A tyrosine on a loop, two positions past a methionine, is the landmark of this site on an I78 family peptidase inhibitor from Pseudomonadota. The binder is a nanobody. All structures and binding changes here come from computation, not measurement.

Target sequence: MDNSTKTNVCRPDAAEALVDMNRLTDEQAMQRTGATIVRQIAPGQGVTMDYRQERVTIETDPRTGKITRAACG

Starting nanobody: QVQLVESGGGLVQAGGSLRLSCAASGYTSDNYWIGWFRQAPGKEREGVAAMIGRRGLPLYADSVKGRFTISRDKGKNTVYLQMDSLKPEDTATYYCAAVDLIYGSEGDLQWGQGTQVTVSS

Numbering runs sequentially along each chain, without an antibody scheme. Each step makes two mutations in the template, the best nanobody so far. Residues belong to the nanobody unless marked as the target's.

## Step 1: positions 57 and 106

Problem: Should we worry about histidine in place of Leu57 (CDR2) and serine in place of Glu106 (CDR3)?

Solution: Predicted binding holds about level, and the template stays. Leu57 rests against target Thr57, Glu59 and Arg69, and Glu106 against target Gln53. The variant cannot be placed reliably, so its contacts are unknown.

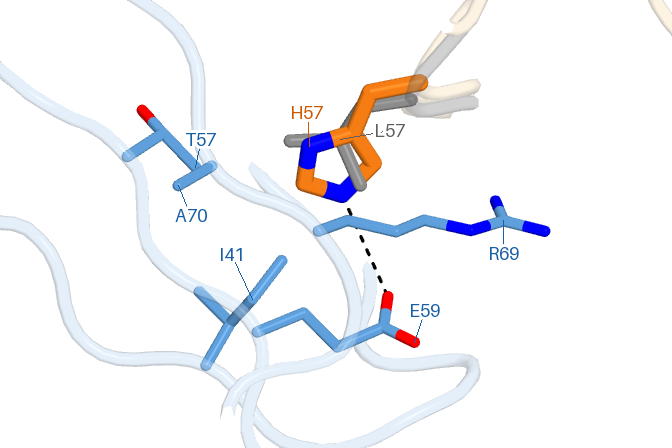
Histidine in place of Leu57 near target Thr57, Glu59 and Arg69, with the old side chain gray, the new orange and the target blue. Only one of the repeated predictions is pictured each time, with dashes for its possible hydrogen bonds; the description keeps to bonds found in a majority of the models.

## Step 2: positions 56 and 59

Problem: Would you keep alanine in place of Gly56 and tyrosine in place of Leu59, both in CDR2?

Solution: Drop them; predicted binding suffers. Gly56 makes a backbone hydrogen bond to target Arg69, and Leu59 touches target Val47 and Met49. Added bulk may crowd either spot, though the variant's pose is uncertain.

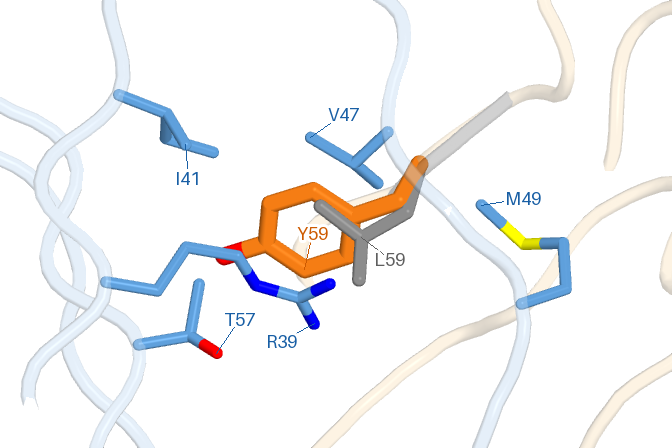
Tyrosine in place of Leu59, overlaid on the template's pose near target Val47 and Met49.

## Step 3: positions 57 and 58

Problem: How would you describe the impact of asparagine in place of Leu57 and tyrosine in place of Pro58 (CDR2)?

Solution: Negligible, by prediction, so the template stays. Both positions still touch target Arg69. Asn57 hydrogen-bonds to target Glu59 but gives up target Thr57, while Arg54 and Arg55 change salt-bridge partners. These exchanges may cancel.

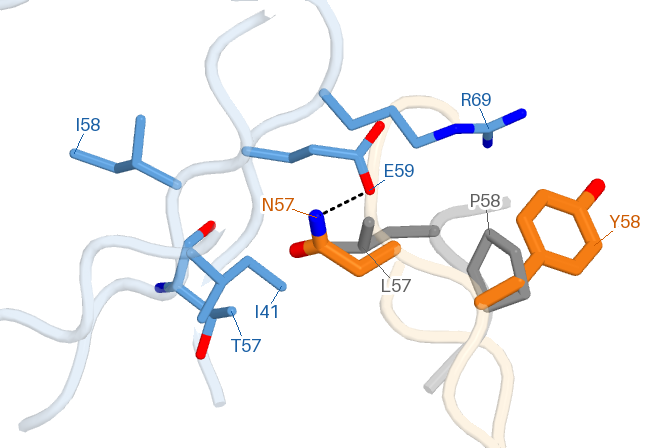
Asparagine in place of Leu57 and tyrosine in place of Pro58, near target Glu59 and Arg69.

## Step 4: positions 58 and 108

Problem: What do isoleucine in place of Pro58 and serine in place of Asp108 (CDR3) do to affinity?

Solution: Predicted affinity increases, making this the template. Position 58 loses its contact with target Arg69, while 108, previously unengaged, grazes target Tyr51. Ala50 now reaches target Met49, and Leu57 target Ala70. Removing the rigid proline may let CDR2 settle, but neither mutation is tested alone.

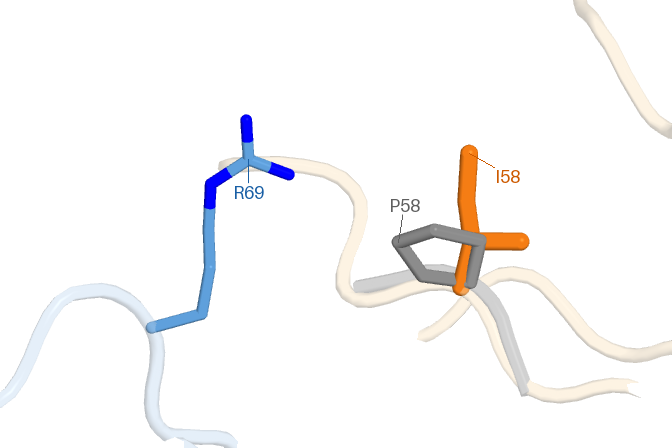
Isoleucine in place of Pro58, near target Arg69.

## Step 5: positions 55 and 102

Problem: True or false: tyrosine in place of Arg55 (CDR2) and methionine in place of Ile102 (CDR3) strengthen binding.

Solution: False; modelled binding is essentially unchanged, as is the template. Tyr55 touches target Glu16 without arginine's salt bridge, but Arg54 forms one instead, perhaps compensating. Methionine, like isoleucine, lies against target Pro12.

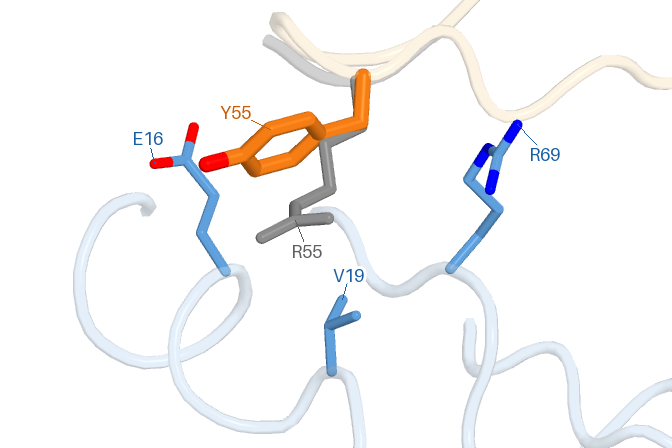
Tyrosine in place of Arg55, near target Glu16, Val19 and Arg69.

## Step 6: positions 59 and 103

Problem: Do glycine in place of Leu59 and glutamate in place of Tyr103 (CDR3) improve binding?

Solution: Yes, by a large predicted margin, and this becomes the template. Gly59 only brushes target Val47 and Met49, where leucine sat, while Ile52 and Trp33 gain contacts with them, respectively. Losing the side chain may let the surfaces close together. Unlike tyrosine, Glu103 reaches target Arg11, a complementary charge, and may share the credit.

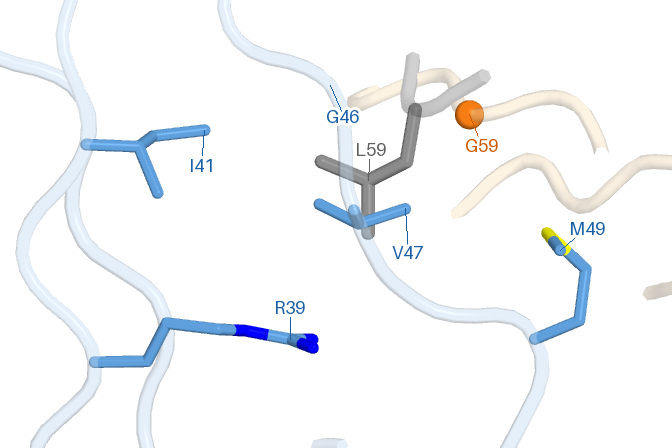
Glycine in place of Leu59, near target Gly46, Val47 and Met49.

## Step 7: positions 50 and 99

Problem: Is there cause for concern with isoleucine in place of both Ala50 (CDR2) and Val99 (CDR3)?

Solution: No, binding is predicted to stay similar, and the template stands. Ile99 keeps valine's contact with target Tyr51. Ile50 adds target Val47 to Met49, but Ile52 and Trp33 lose those partners, so the extra bulk seems merely to redistribute packing.

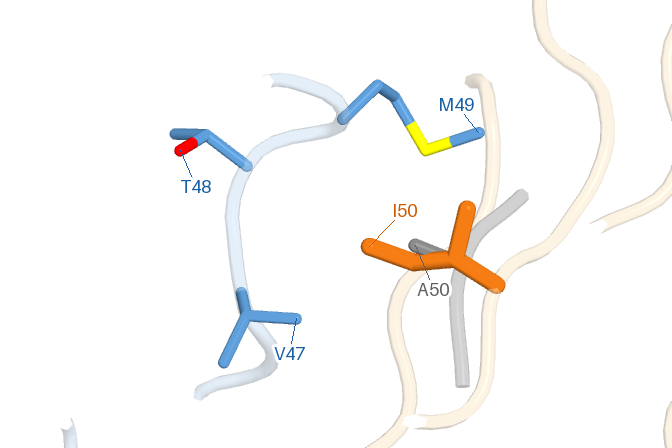
Isoleucine in place of Ala50, near target Val47 and Met49.

## Step 8: positions 33 and 55

Problem: Keep or drop phenylalanine in place of Trp33 (CDR1) and isoleucine in place of Arg55?

Solution: Drop them; predicted binding falls sharply, with no dependable pose. Trp33 spans target Met49, Asp50, Tyr51 and Gly73, probably too much for a smaller ring. Arg55's contacts with target Val19 and Arg69 are also at stake.

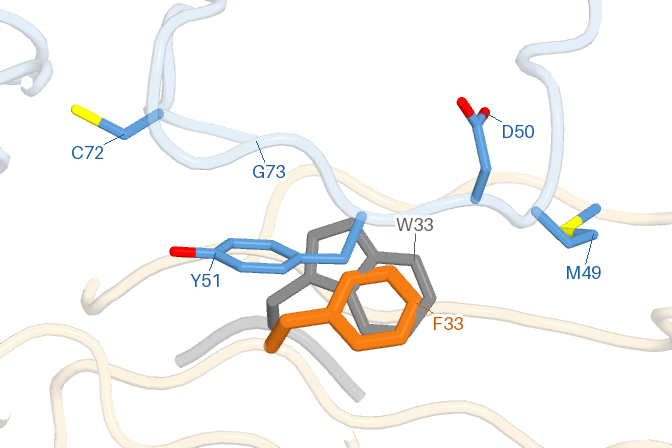
Phenylalanine in place of Trp33, near target Met49, Asp50 and Tyr51.

## Step 9: positions 55 and 59

Problem: What is the impact of glutamate in place of Arg55 and aspartate in place of Gly59?

Solution: Strongly negative, by prediction, and the template stays. The pose is unresolved, but Glu55 could repel target Glu16, and Asp59 could bury a charge against hydrophobic target Val47 and Met49.

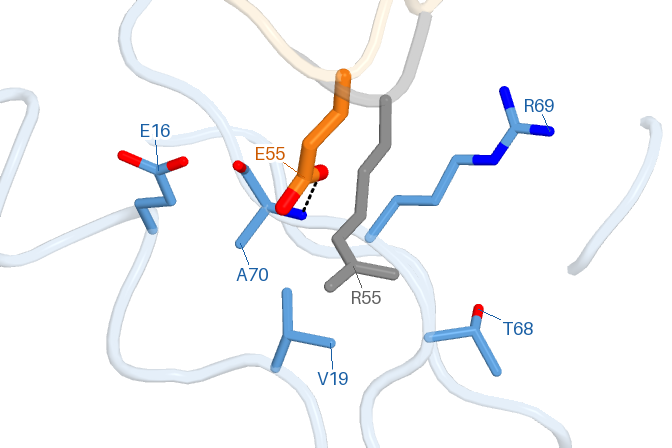
Glutamate in place of Arg55, near target Glu16, Val19 and Arg69.

## Step 10: positions 59 and 106

Problem: How does affinity respond to alanine in place of Gly59 and serine in place of Glu106?

Solution: Computed affinity drops steeply, so both are discarded. Ala59 presses on target Met49, while Ile52 loses target Val47 and Arg55 its backbone bond to target Arg69. Ser106 only skims target Gln53 and also appears in the neutral step 1, casting suspicion on alanine's methyl group.

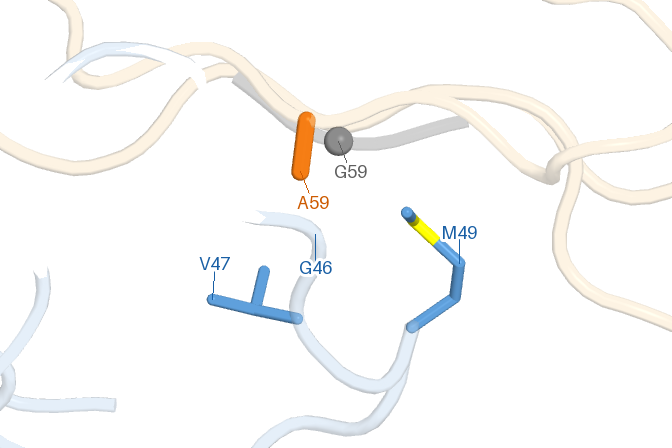
Alanine in place of Gly59, near target Gly46, Val47 and Met49.

## Step 11: positions 59 and 107

Problem: True or false: leucine in place of Gly59 and glutamate in place of Gly107 (CDR3) strengthen binding.

Solution: False; predicted binding is far weaker, and the template holds. Position 107 grazes target Tyr51 and Gln53 either way. Leucine regains target Val47 and Met49, but Ile52 and Arg55 lose the same contacts as in step 10, suggesting that a side chain at 59 props the surfaces apart.

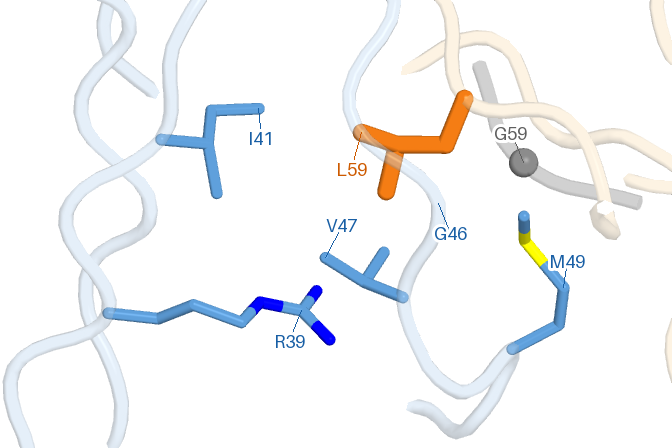
Leucine in place of Gly59, near target Val47 and Met49.

## Step 12: positions 52 and 101

Problem: Are glutamate in place of Ile52 (CDR2) and phenylalanine in place of Leu101 (CDR3) an improvement?

Solution: No, they are a large predicted regression and are discarded. Ile52 meets target Val47, and Leu101 target Pro12 and Cys72. Charge or extra bulk may spoil these nonpolar contacts, though no trustworthy pose shows how.

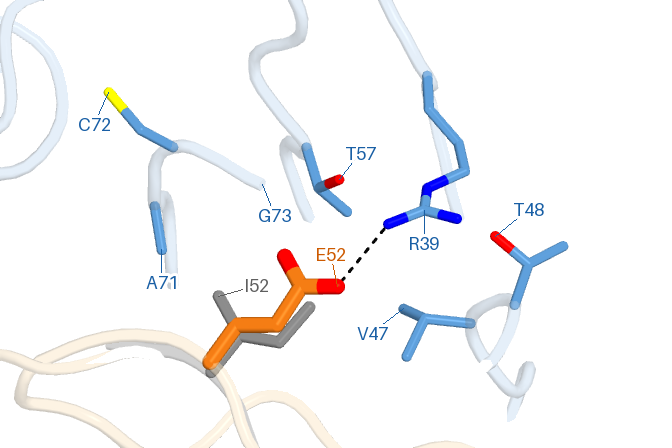
Glutamate in place of Ile52, near target Arg39, Val47 and Ala71.

## Step 13: positions 33 and 103

Problem: Should tyrosine in place of Trp33 and aspartate in place of Glu103 worry us?

Solution: Yes, binding is predicted to worsen greatly; the template remains. Tyr33 keeps target Tyr51 and hydrogen-bonds to the target's Met49 backbone, but covers less than tryptophan. Asp103 keeps target Arg11 yet approaches target Asp13, where repulsion may outweigh a new hydrogen bond to that residue's backbone.

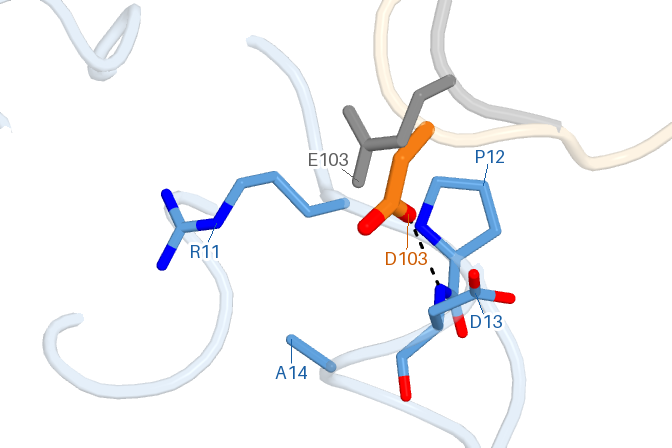
Aspartate in place of Glu103, near target Arg11 and Asp13.

## Step 14: positions 52 and 57

Problem: Would you keep tyrosine in place of Ile52 and aspartate in place of Leu57?

Solution: No; modelled binding suffers badly, and placement is uncertain. Tyrosine may be too large beside target Val47, while aspartate would put a negative charge where leucine touches target Glu59.

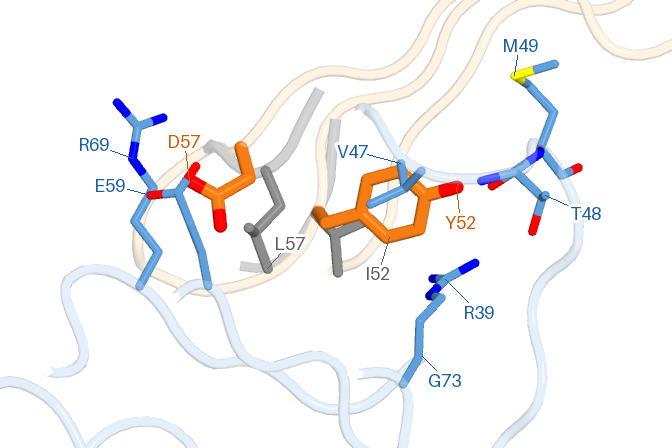
Tyrosine in place of Ile52 and aspartate in place of Leu57, overlaid on the template's pose near target Val47, Glu59 and Arg69.

## Step 15: positions 54 and 59

Problem: How would you rate histidine in place of Arg54 (CDR2) and isoleucine in place of Gly59?

Solution: Very negative, most likely, so the template stays. No convincing pose emerges. Histidine, shorter and mostly neutral, may suit target Glu16 less than arginine does, and isoleucine again adds bulk at 59.

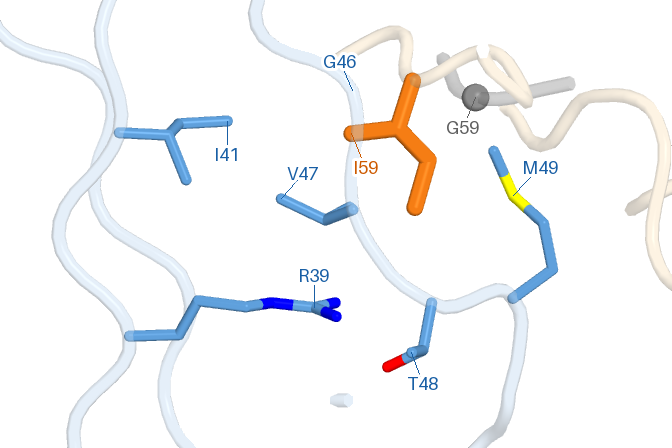
Isoleucine in place of Gly59, near target Val47 and Met49.

## Step 16: positions 100 and 105

Problem: Evaluate glutamate in place of Asp100 and glycine in place of Ser105, both in CDR3.

Solution: Predicted affinity increases, and this becomes the template. Neither position touches the target consistently before or after, so contacts do not explain the gain.

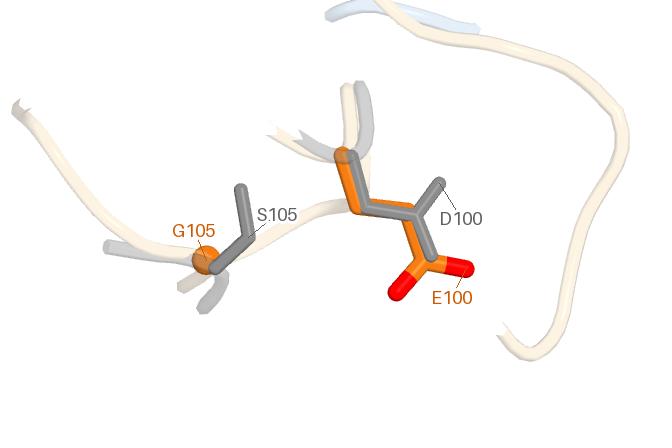
Glutamate in place of Asp100 and glycine in place of Ser105, with no target residue close enough to draw.

## What this target wants

The best design carries Ile58, Gly59, Glu100, Glu103, Gly105 and Ser108. It has a confidently modelled interface and is predicted to bind far better than the starting nanobody.

Final nanobody: QVQLVESGGGLVQAGGSLRLSCAASGYTSDNYWIGWFRQAPGKEREGVAAMIGRRGLIGYADSVKGRFTISRDKGKNTVYLQMDSLKPEDTATYYCAAVELIEGGEGSLQWGQGTQVTVSS

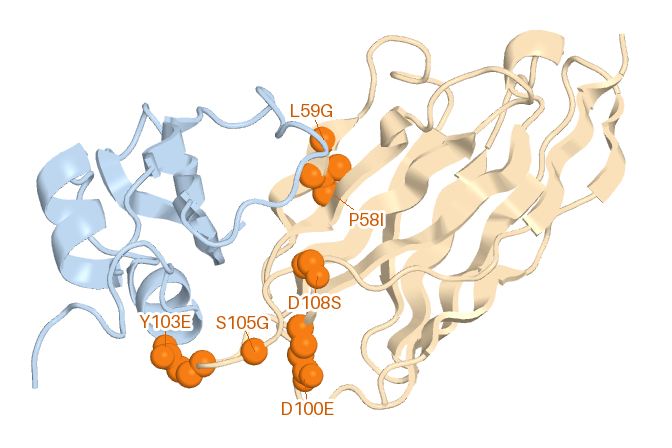
The final complex, with the target pale blue, the nanobody pale orange and side chains that differ from the start as orange spheres.

The predictions favor close hydrophobic packing on the target's loop: Trp33 across target Met49 and Tyr51, Ile52 on target Val47, and Val99 and Leu109 on target Tyr51. Glycine at 59 appears to make room for this fit, in which Ile58 forms a backbone hydrogen bond with target Val47.

Around that core, they favor Arg54 facing target Asp13 and Glu16, Glu103 beside target Arg11, and Leu101 against target Pro12. The backbone at 55 and 56 holds target Arg69, with an uncharged residue at 57 alongside.

Because mutations come in pairs, individual blame is inferred, but the predictions argue against any side chain at 59, a smaller ring at 33, charge or an aromatic ring at 52, and acids close to target Asp13, Glu16 or Glu59.